# Side-chain chemistry at the interface of a minibinder and a DUF2132 domain

A site that mixes charged and aromatic side chains poses a double problem: a binder must cover the nonpolar surface without leaving polar groups buried and unpaired. The target here, a DUF2132 domain-containing protein from Pseudomonadota, presented such a site across helices and loops. An 83-residue minibinder approached it mainly with four β-strands. All structures were predicted, and every judgement of binding was computed from them rather than measured.

Target sequence: MNQTSKDPLHGKKLADILDELLDYYGGFDGLSREVDIRCFCIDPSVKSSLKFLRTTPWAREKVESLYLYVLRQKAKAAKQAALESENE

Starting binder: DDDDVKSGFFNFEGEKMVFIVDFENNKFMFATEKKEATLTGVKISDAPKIAKALLKEFGFEDTPENRKELAEKIVAAYNKILQ

Modelled complex:
Amino acid sequence: MNQTSKDPLHGKKLADILDELLDYYGGFDGLSREVDIRCFCIDPSVKSSLKFLRTTPWAREKVESLYLYVLRQKAKAAKQAALESENE
Amino acid sequence: DDDDVKSGFFNFEGEKMVFIVDFENNKFMFATEKKEATLTGVKISDAPKIAKALLKEFGFEDTPENRKELAEKIVAAYNKILQ
Repeated sequence: MNQTSKDPLHGKKLADILDELLDYYGGFDGLSREVDIRCFCIDPSVKSSLKFLRTTPWAREKVESLYLYVLRQKAKAAKQAALESENE
Repeated sequence: DDDDVKSGFFNFEGEKMVFIVDFENNKFMFATEKKEATLTGVKISDAPKIAKALLKEFGFEDTPENRKELAEKIVAAYNKILQ
């Protein structure tokens, strides 16, 4: 994803993205297994992680791409659950 | 208190180096367009040791001149961050 004026996550706060990923993967231990970013492994904290992501575009892109994947997985799971409720 | 994690940058060997300091956890983070490094349990007085580790991690030649220049730039960036 290029750093262009047409960011598909425009208006989405990076802090909220990180919080949602941490919730989905069960903390920094889970998140660090999904993306190769050393600051998620080594004395991780939300504050230091956000600063790193805000200043390191390639790392931010990795995190945003993972977030889009997670959104797709949540939508897929919700659709499957709804179908099972109706067809059971 | 919002100042626990700060960043700056410097140029070394034609590369822009992002430098991030987590003051509460004594953690220094460095990044270029291609690579990153995170060091814990370090102090700014360790700048020569930090510089030597970064030359290796980022693939720069480990010479006395490079160690001195990089250490000086780290210290300068750190002092700017404190202001």

Each round introduced one or two replacements, always in the binder, into the best design so far, called the parent sequence.

## Strands 1, 3 and 4

When V5Q and K27Y were introduced in round 1, predicted binding was greatly weakened. Binder Val5 had rested against target Lys47, Ser48 and Lys51, while binder Lys27 had hydrogen-bonded to target Ser48 and the backbone of Ile42 and Asp43. Tyrosine lacks lysine's flexible, charged donor, and glutamine makes a nonpolar contact polar. Either might have been responsible, as no reliable complex emerged.

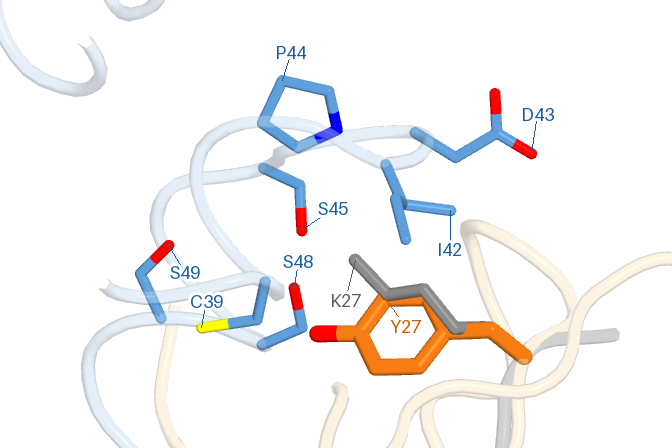
K27Y overlaid on the parent's pose near target Ile42, Asp43 and Ser48, with the old side chain gray, the new one orange and target residues blue. The close-ups each come from a single predicted structure, whose polar contacts are dashed; only those that persist from model to model count as bonds in the text.

In round 2, E36Q was predicted to improve binding. Binder Glu36 on strand 4 had hydrogen-bonded to the backbone of target Arg38 and lain against Arg38, Phe52 and Trp58. Glutamine kept the bond, added another to the backbone of target Asp36, and exchanged the Phe52 contact for Ile37. An amide can donate as well as accept hydrogen bonds, which probably suited this exposed backbone. E36Q entered the parent sequence.

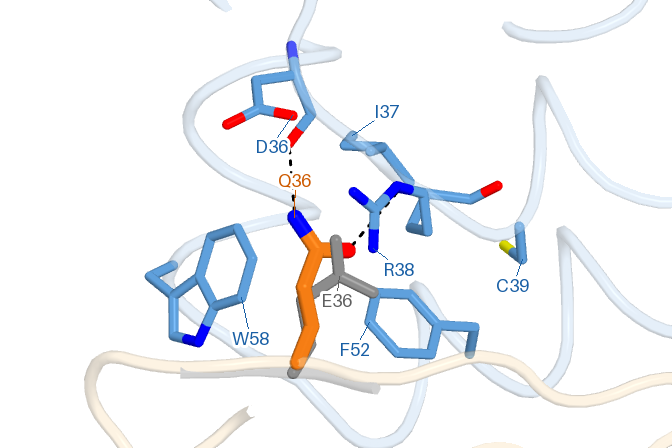
E36Q among target Asp36, Ile37, Arg38, Phe52 and Trp58.

Grafting S7Q and A31H onto the new parent in round 3 severely loosened its modelled grip. Binder Ser7 had only grazed target Lys51 and Thr55, but binder Ala31 on strand 3 had sat directly against target Phe52. An imidazole may not have fitted where a methyl group met the ring, although the glutamine could also have contributed. The pair was discarded.

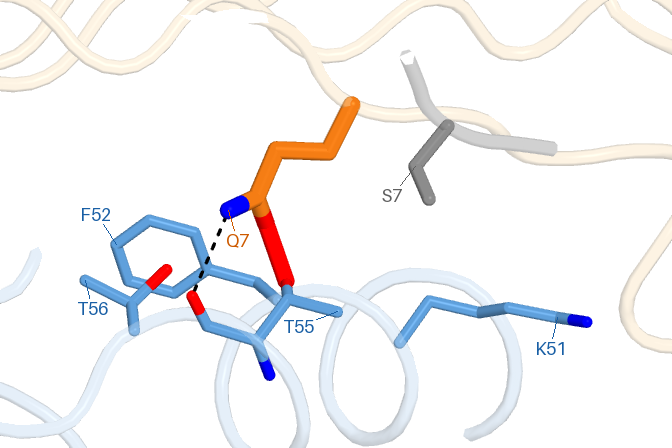
S7Q near target Lys51, Phe52, Thr55 and Thr56.

Under K27Y and T38Y, in round 4, computed binding was far worse. Binder Lys27 had bonded to target Ser48 and the Asp43 backbone, and binder Thr38 had nestled against target Arg38, Cys39 and Ile42. With aromatic rings at both positions, the binder found no dependable placement, perhaps through lost hydrogen bonds, crowding or both.

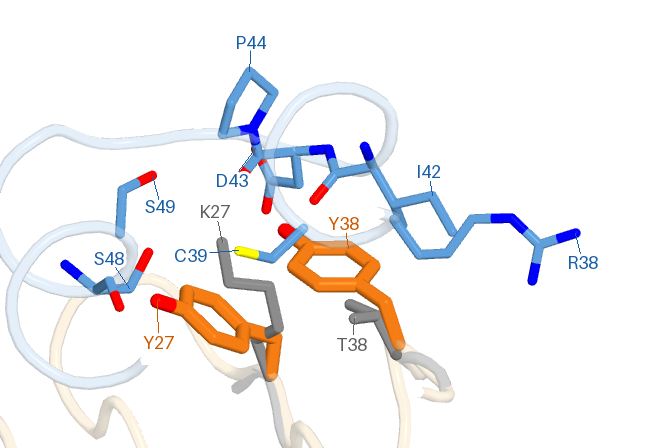
K27Y and T38Y overlaid on the parent's pose near target Arg38, Cys39, Ile42, Asp43 and Ser48.

## The sheet face and its adjoining loops

Round 5 combined D22T and A31V, which were predicted to make binding much weaker. Binder Asp22 on strand 2 had lightly touched target Ser45 and Ser48. Valine added just two methyl groups to binder Ala31, but even these may have been too much against target Phe52. The effect could not be separated from the loss of the aspartate.

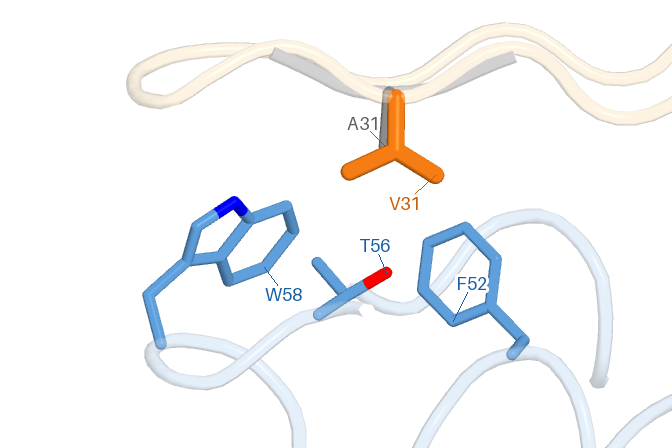
A31V overlaid on the parent's pose beside target Phe52, Thr56 and Trp58.

When T38W was introduced alone in round 6, predicted binding fell sharply. No credible complex remained, and this time the loss belonged to a single position. The space that binder Thr38 occupied against target Arg38, Cys39 and Ile42 was probably too small for an indole, a reading that also fitted the earlier tyrosine.

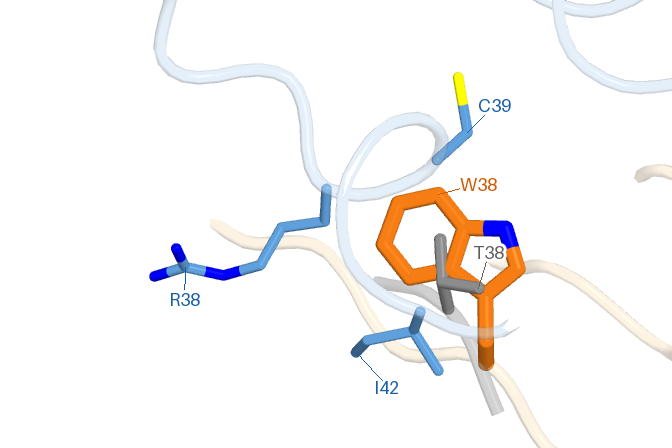
T38W beside target Arg38, Cys39 and Ile42.

With K6Q in round 7, binding was expected to be essentially untouched. Lysine and glutamine at this position on binder strand 1 both merely brushed target Lys51. Removing a positive charge near another might have seemed helpful, but the contact was apparently too marginal to matter. The parent kept Lys6.

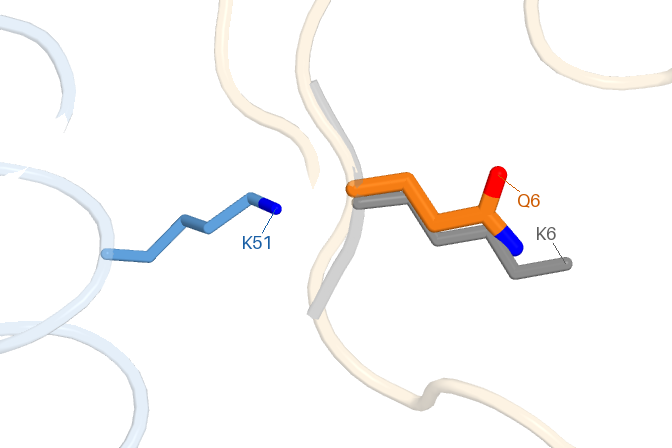
K6Q near target Lys51.

Grafting on V5R and K35L in round 8 greatly loosened the predicted grip. Binder Lys35, in a loop, had scarcely reached target Trp58, whereas binder Val5 had lain against target Lys47, Ser48 and Lys51. Arginine there would bring bulk and positive charge between two lysines. That was a plausible cause, but no trustworthy structure or single replacement confirmed it.

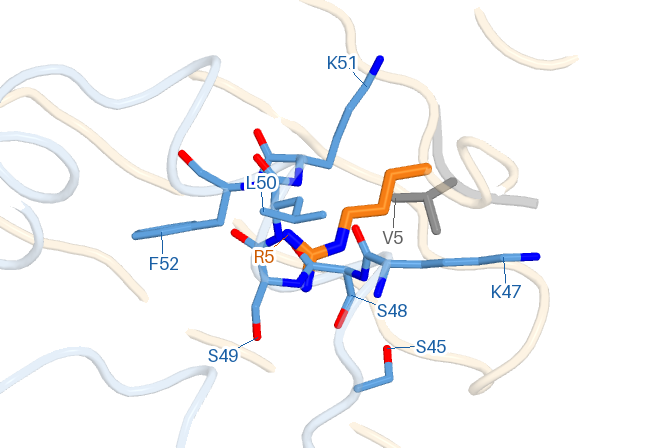
V5R overlaid on the parent's pose near target Lys47, Ser48 and Lys51.

Under D1E and A31L, in round 9, modelled binding was much worse. Binder Asp1 had made no lasting contact with the target, and its replacement preserved the charge. Suspicion therefore fell on the leucine facing target Phe52. Although leucine often packs well against aromatic rings, it needs room that the alanine site seemed to lack.

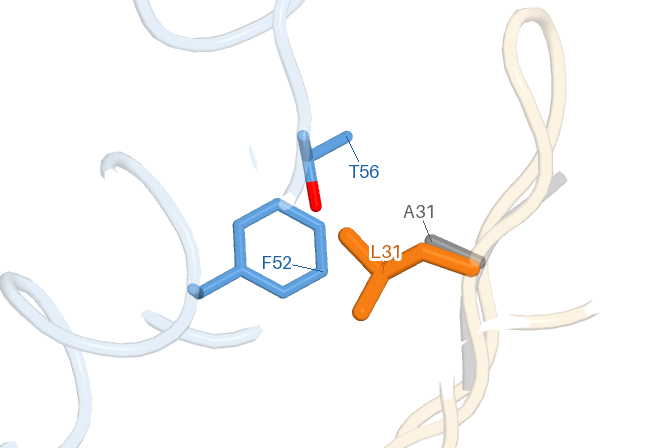
A31L overlaid on the parent's pose beside target Phe52 and Thr56.

In round 10, D22L and E33V were predicted to make binding far weaker. Binder Asp22 had skimmed target Ser45 and Ser48, and binder Glu33, in a loop, had skimmed target Trp58. Such slight contacts did not explain the loss of a convincing complex. Removing two acids may have reduced attraction to the lysine- and arginine-bearing site, or disturbed the binder itself.

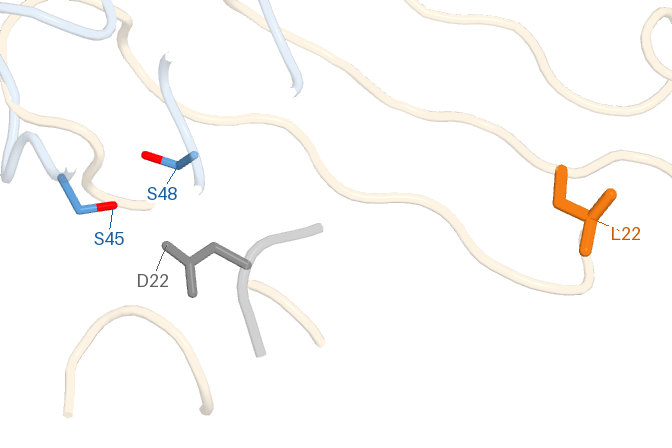
D22L overlaid on the parent's pose near target Ser45 and Ser48.

## Strand 4 and the periphery

When S7A and T40S were introduced in round 11, predicted binding improved. Binder Ala7 grazed target Lys51 and Thr55 much as serine had. On strand 4, binder Ser40 hydrogen-bonded to target Asp43, where threonine had leaned on Ile42, and binder Thr38 gained a bond to the target Cys39 backbone. Losing a methyl group may have let the strand settle differently, but neither replacement was tested alone. Both were carried forward.

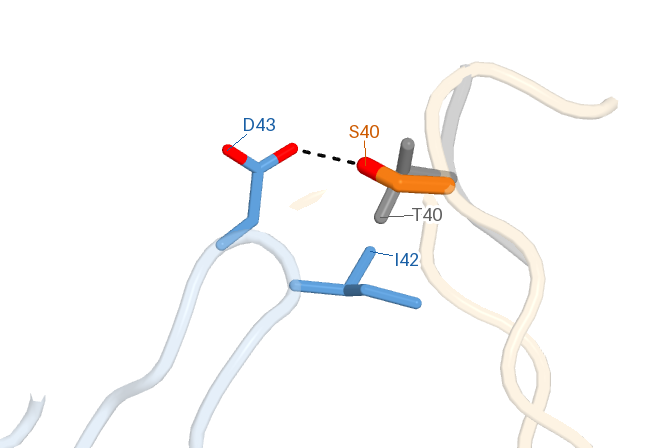
T40S beside target Ile42 and Asp43.

Round 12 tested K52E, which left expected binding about the same. Neither lysine nor glutamate at this position on binder helix 1 made steady contact with the target, which probably explained why even a charge reversal passed unnoticed. It was not retained.

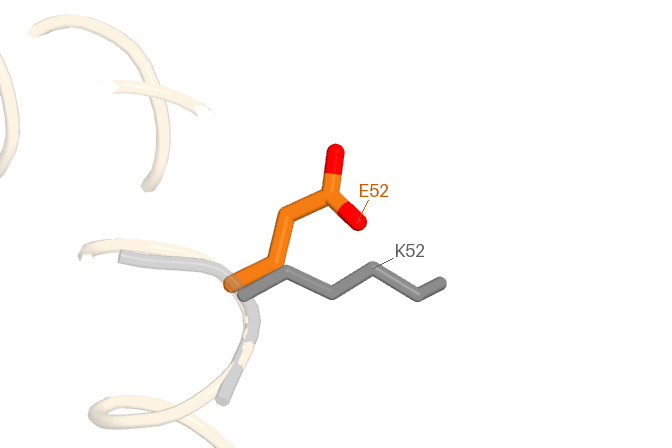
K52E on the binder, with no target residue close enough to be drawn.

Grafting T38V and K52E onto the parent in round 13 left its modelled grip essentially unchanged. Binder Val38 gave up threonine's hydrogen bond to the target Cys39 backbone but still fitted against Arg38, Cys39 and Ile42, while binder Glu52 stayed clear of the target. Valine and threonine are nearly identical in shape, so size appeared to matter more here than the hydroxyl. The parent stood.

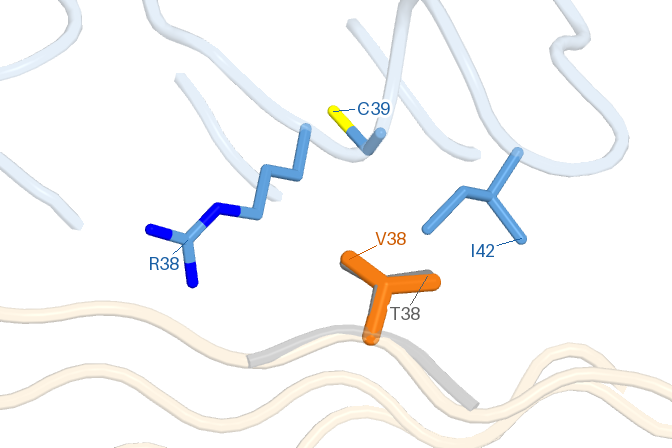
T38V against target Arg38, Cys39 and Ile42.

Under G8Q and T38V, in round 14, computed binding was better. Binder Val38 behaved as before, and binder Gln8, like the glycine it replaced, made no steady target contact. Its neighbour Phe9, however, now lay against target Thr55. Since valine had brought no gain in the previous round, glutamine may have helped indirectly by steadying strand 1, glycine being a poor strand former. G8Q was not tested alone, and both replacements joined the parent sequence.

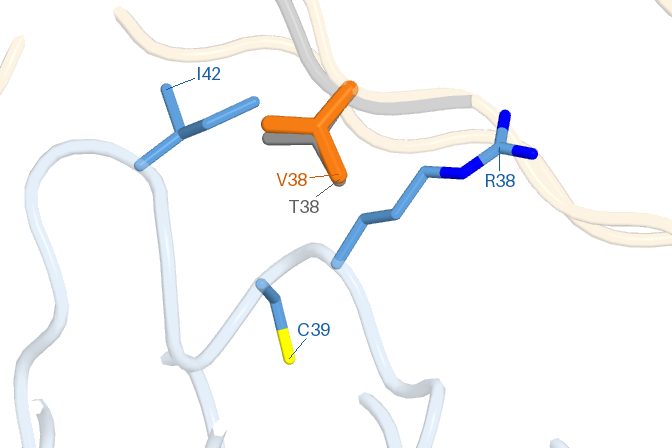
T38V, shown with target Arg38, Cys39 and Ile42.

## Around target Trp58 and Arg38

Round 15 paired A31M with T32K, and the prediction was of much weaker binding. Binder Ala31 had met target Phe52, and binder Thr32 had hydrogen-bonded through its backbone to target Trp58. Lysine could in principle keep a backbone bond, though it might reshape the loop. Methionine, like the other larger residues tried at position 31, may simply have held the sheet away from the ring.

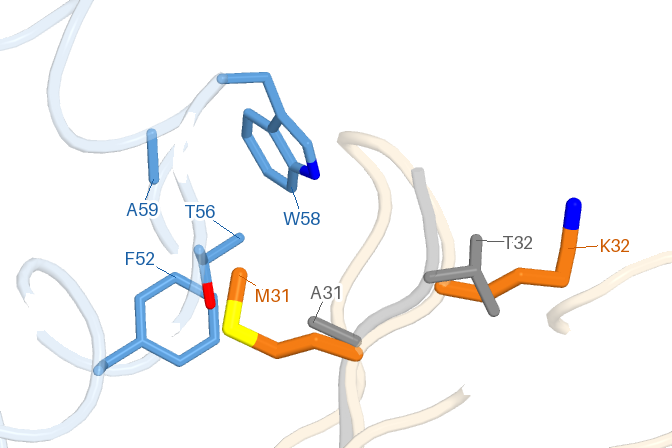
A31M and T32K overlaid on the parent's pose near target Phe52, Thr56, Trp58 and Ala59.

When E57A was introduced in round 16, predicted binding was drastically weakened. Binder Glu57 on helix 1 had formed a salt bridge with target Arg38, which alanine could not make. With this one replacement the binder lost any reliable placement, suggesting that the charge pair anchored the complex.

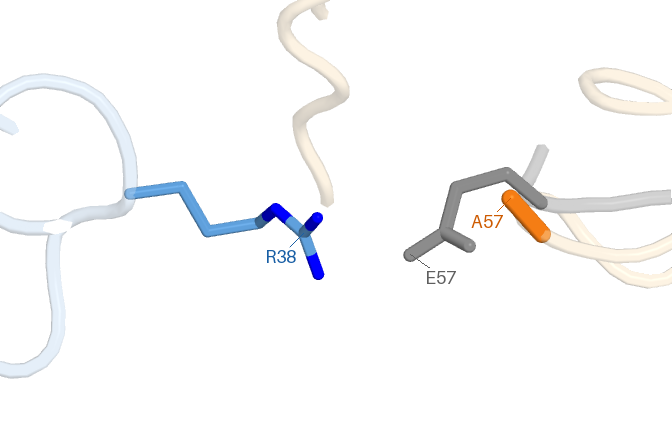
E57A near target Arg38.

With D22Y and E33I in round 17, binding was expected to be badly compromised. Binder Asp22 had by then been resting on target Ser48, where tyrosine might have been too bulky. Binder Glu33 had made only a glancing contact with target Trp58. Two acids were again removed together, and their shares of the loss remained unknown.

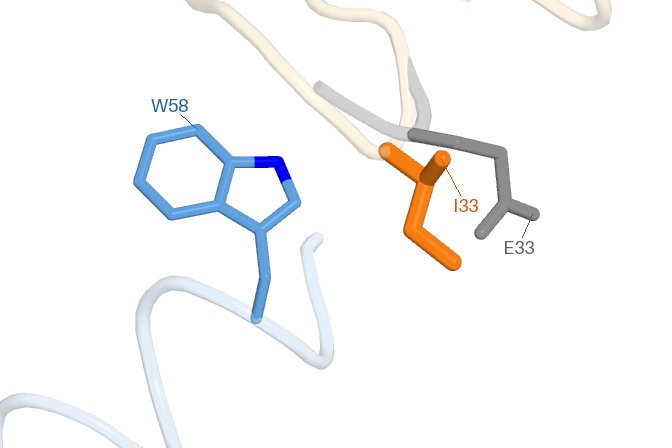
E33I overlaid on the parent's pose near target Trp58.

Grafting on E24W and E33V in round 18 greatly loosened the predicted grip. Binder Glu24, in a loop, had no steady target contact, and Glu33 hardly reached target Trp58, so direct contacts offered little explanation. Every variant that put a branched hydrophobic residue at position 33 had fared poorly, but each had also lost a second acid.

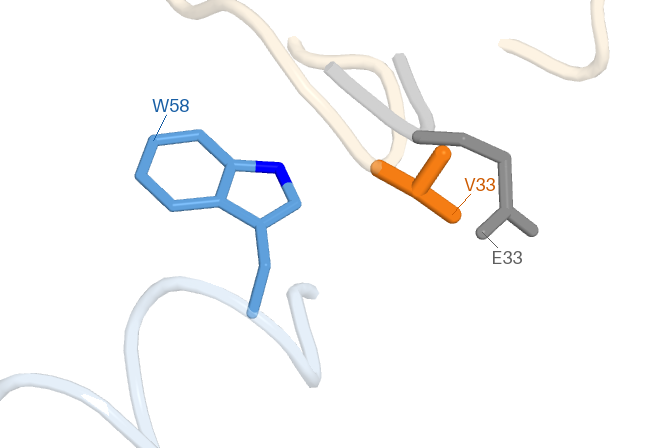
E33V overlaid on the parent's pose near target Trp58.

## What the target asks of a binder

The best design was that of round 14, carrying S7A, G8Q, E36Q, T38V and T40S. It was predicted to bind far better than the starting binder, with a confidently modelled interface.

Final binder: DDDDVKAQFFNFEGEKMVFIVDFENNKFMFATEKKQAVLSGVKISDAPKIAKALLKEFGFEDTPENRKELAEKIVAAYNKILQ

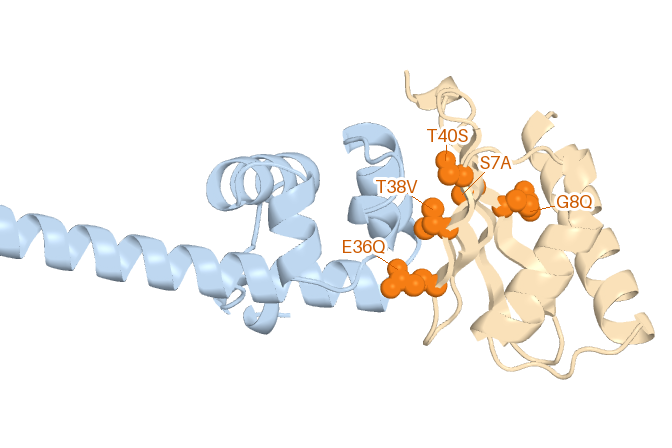
The final complex, with the target pale blue, the binder pale orange and side chains that differ from the start shown as orange spheres.

The predictions favored a compact sheet face held by polar contacts. Binder Val5, Ile20, Met29 and Ala31 together covered the target helix bearing Ser48, Lys51 and Phe52, with binder Ala7 against target Lys51 and Phe9 against Thr55. Binder Asp4 paired with target Lys47, Lys27 bonded to target Ser48 and the Ile42–Asp43 backbone, and the Thr32 backbone bonded to target Trp58. Several of these residues were never varied, so their roles rested on the models alone.

The clearest preferences, each isolated by a single replacement, surrounded target Arg38: an acid at binder position 57, an amide at 36 to engage the target backbone, and a small side chain at 38, where threonine or valine served and tryptophan did not. Paired replacements also supported a serine at binder position 40, facing target Asp43, and glutamine over glycine at 8.

The predictions argued against aromatic bulk at binder position 38 and against breaking the Glu57 salt bridge. Less certainly, they disfavored anything larger than alanine at 31, long polar or basic residues at 5, tyrosine at 27, and exchanging the acids at 22, 24 and 33 for more hydrophobic residues. The replacements tried at binder positions 6 and 52 made little computed difference.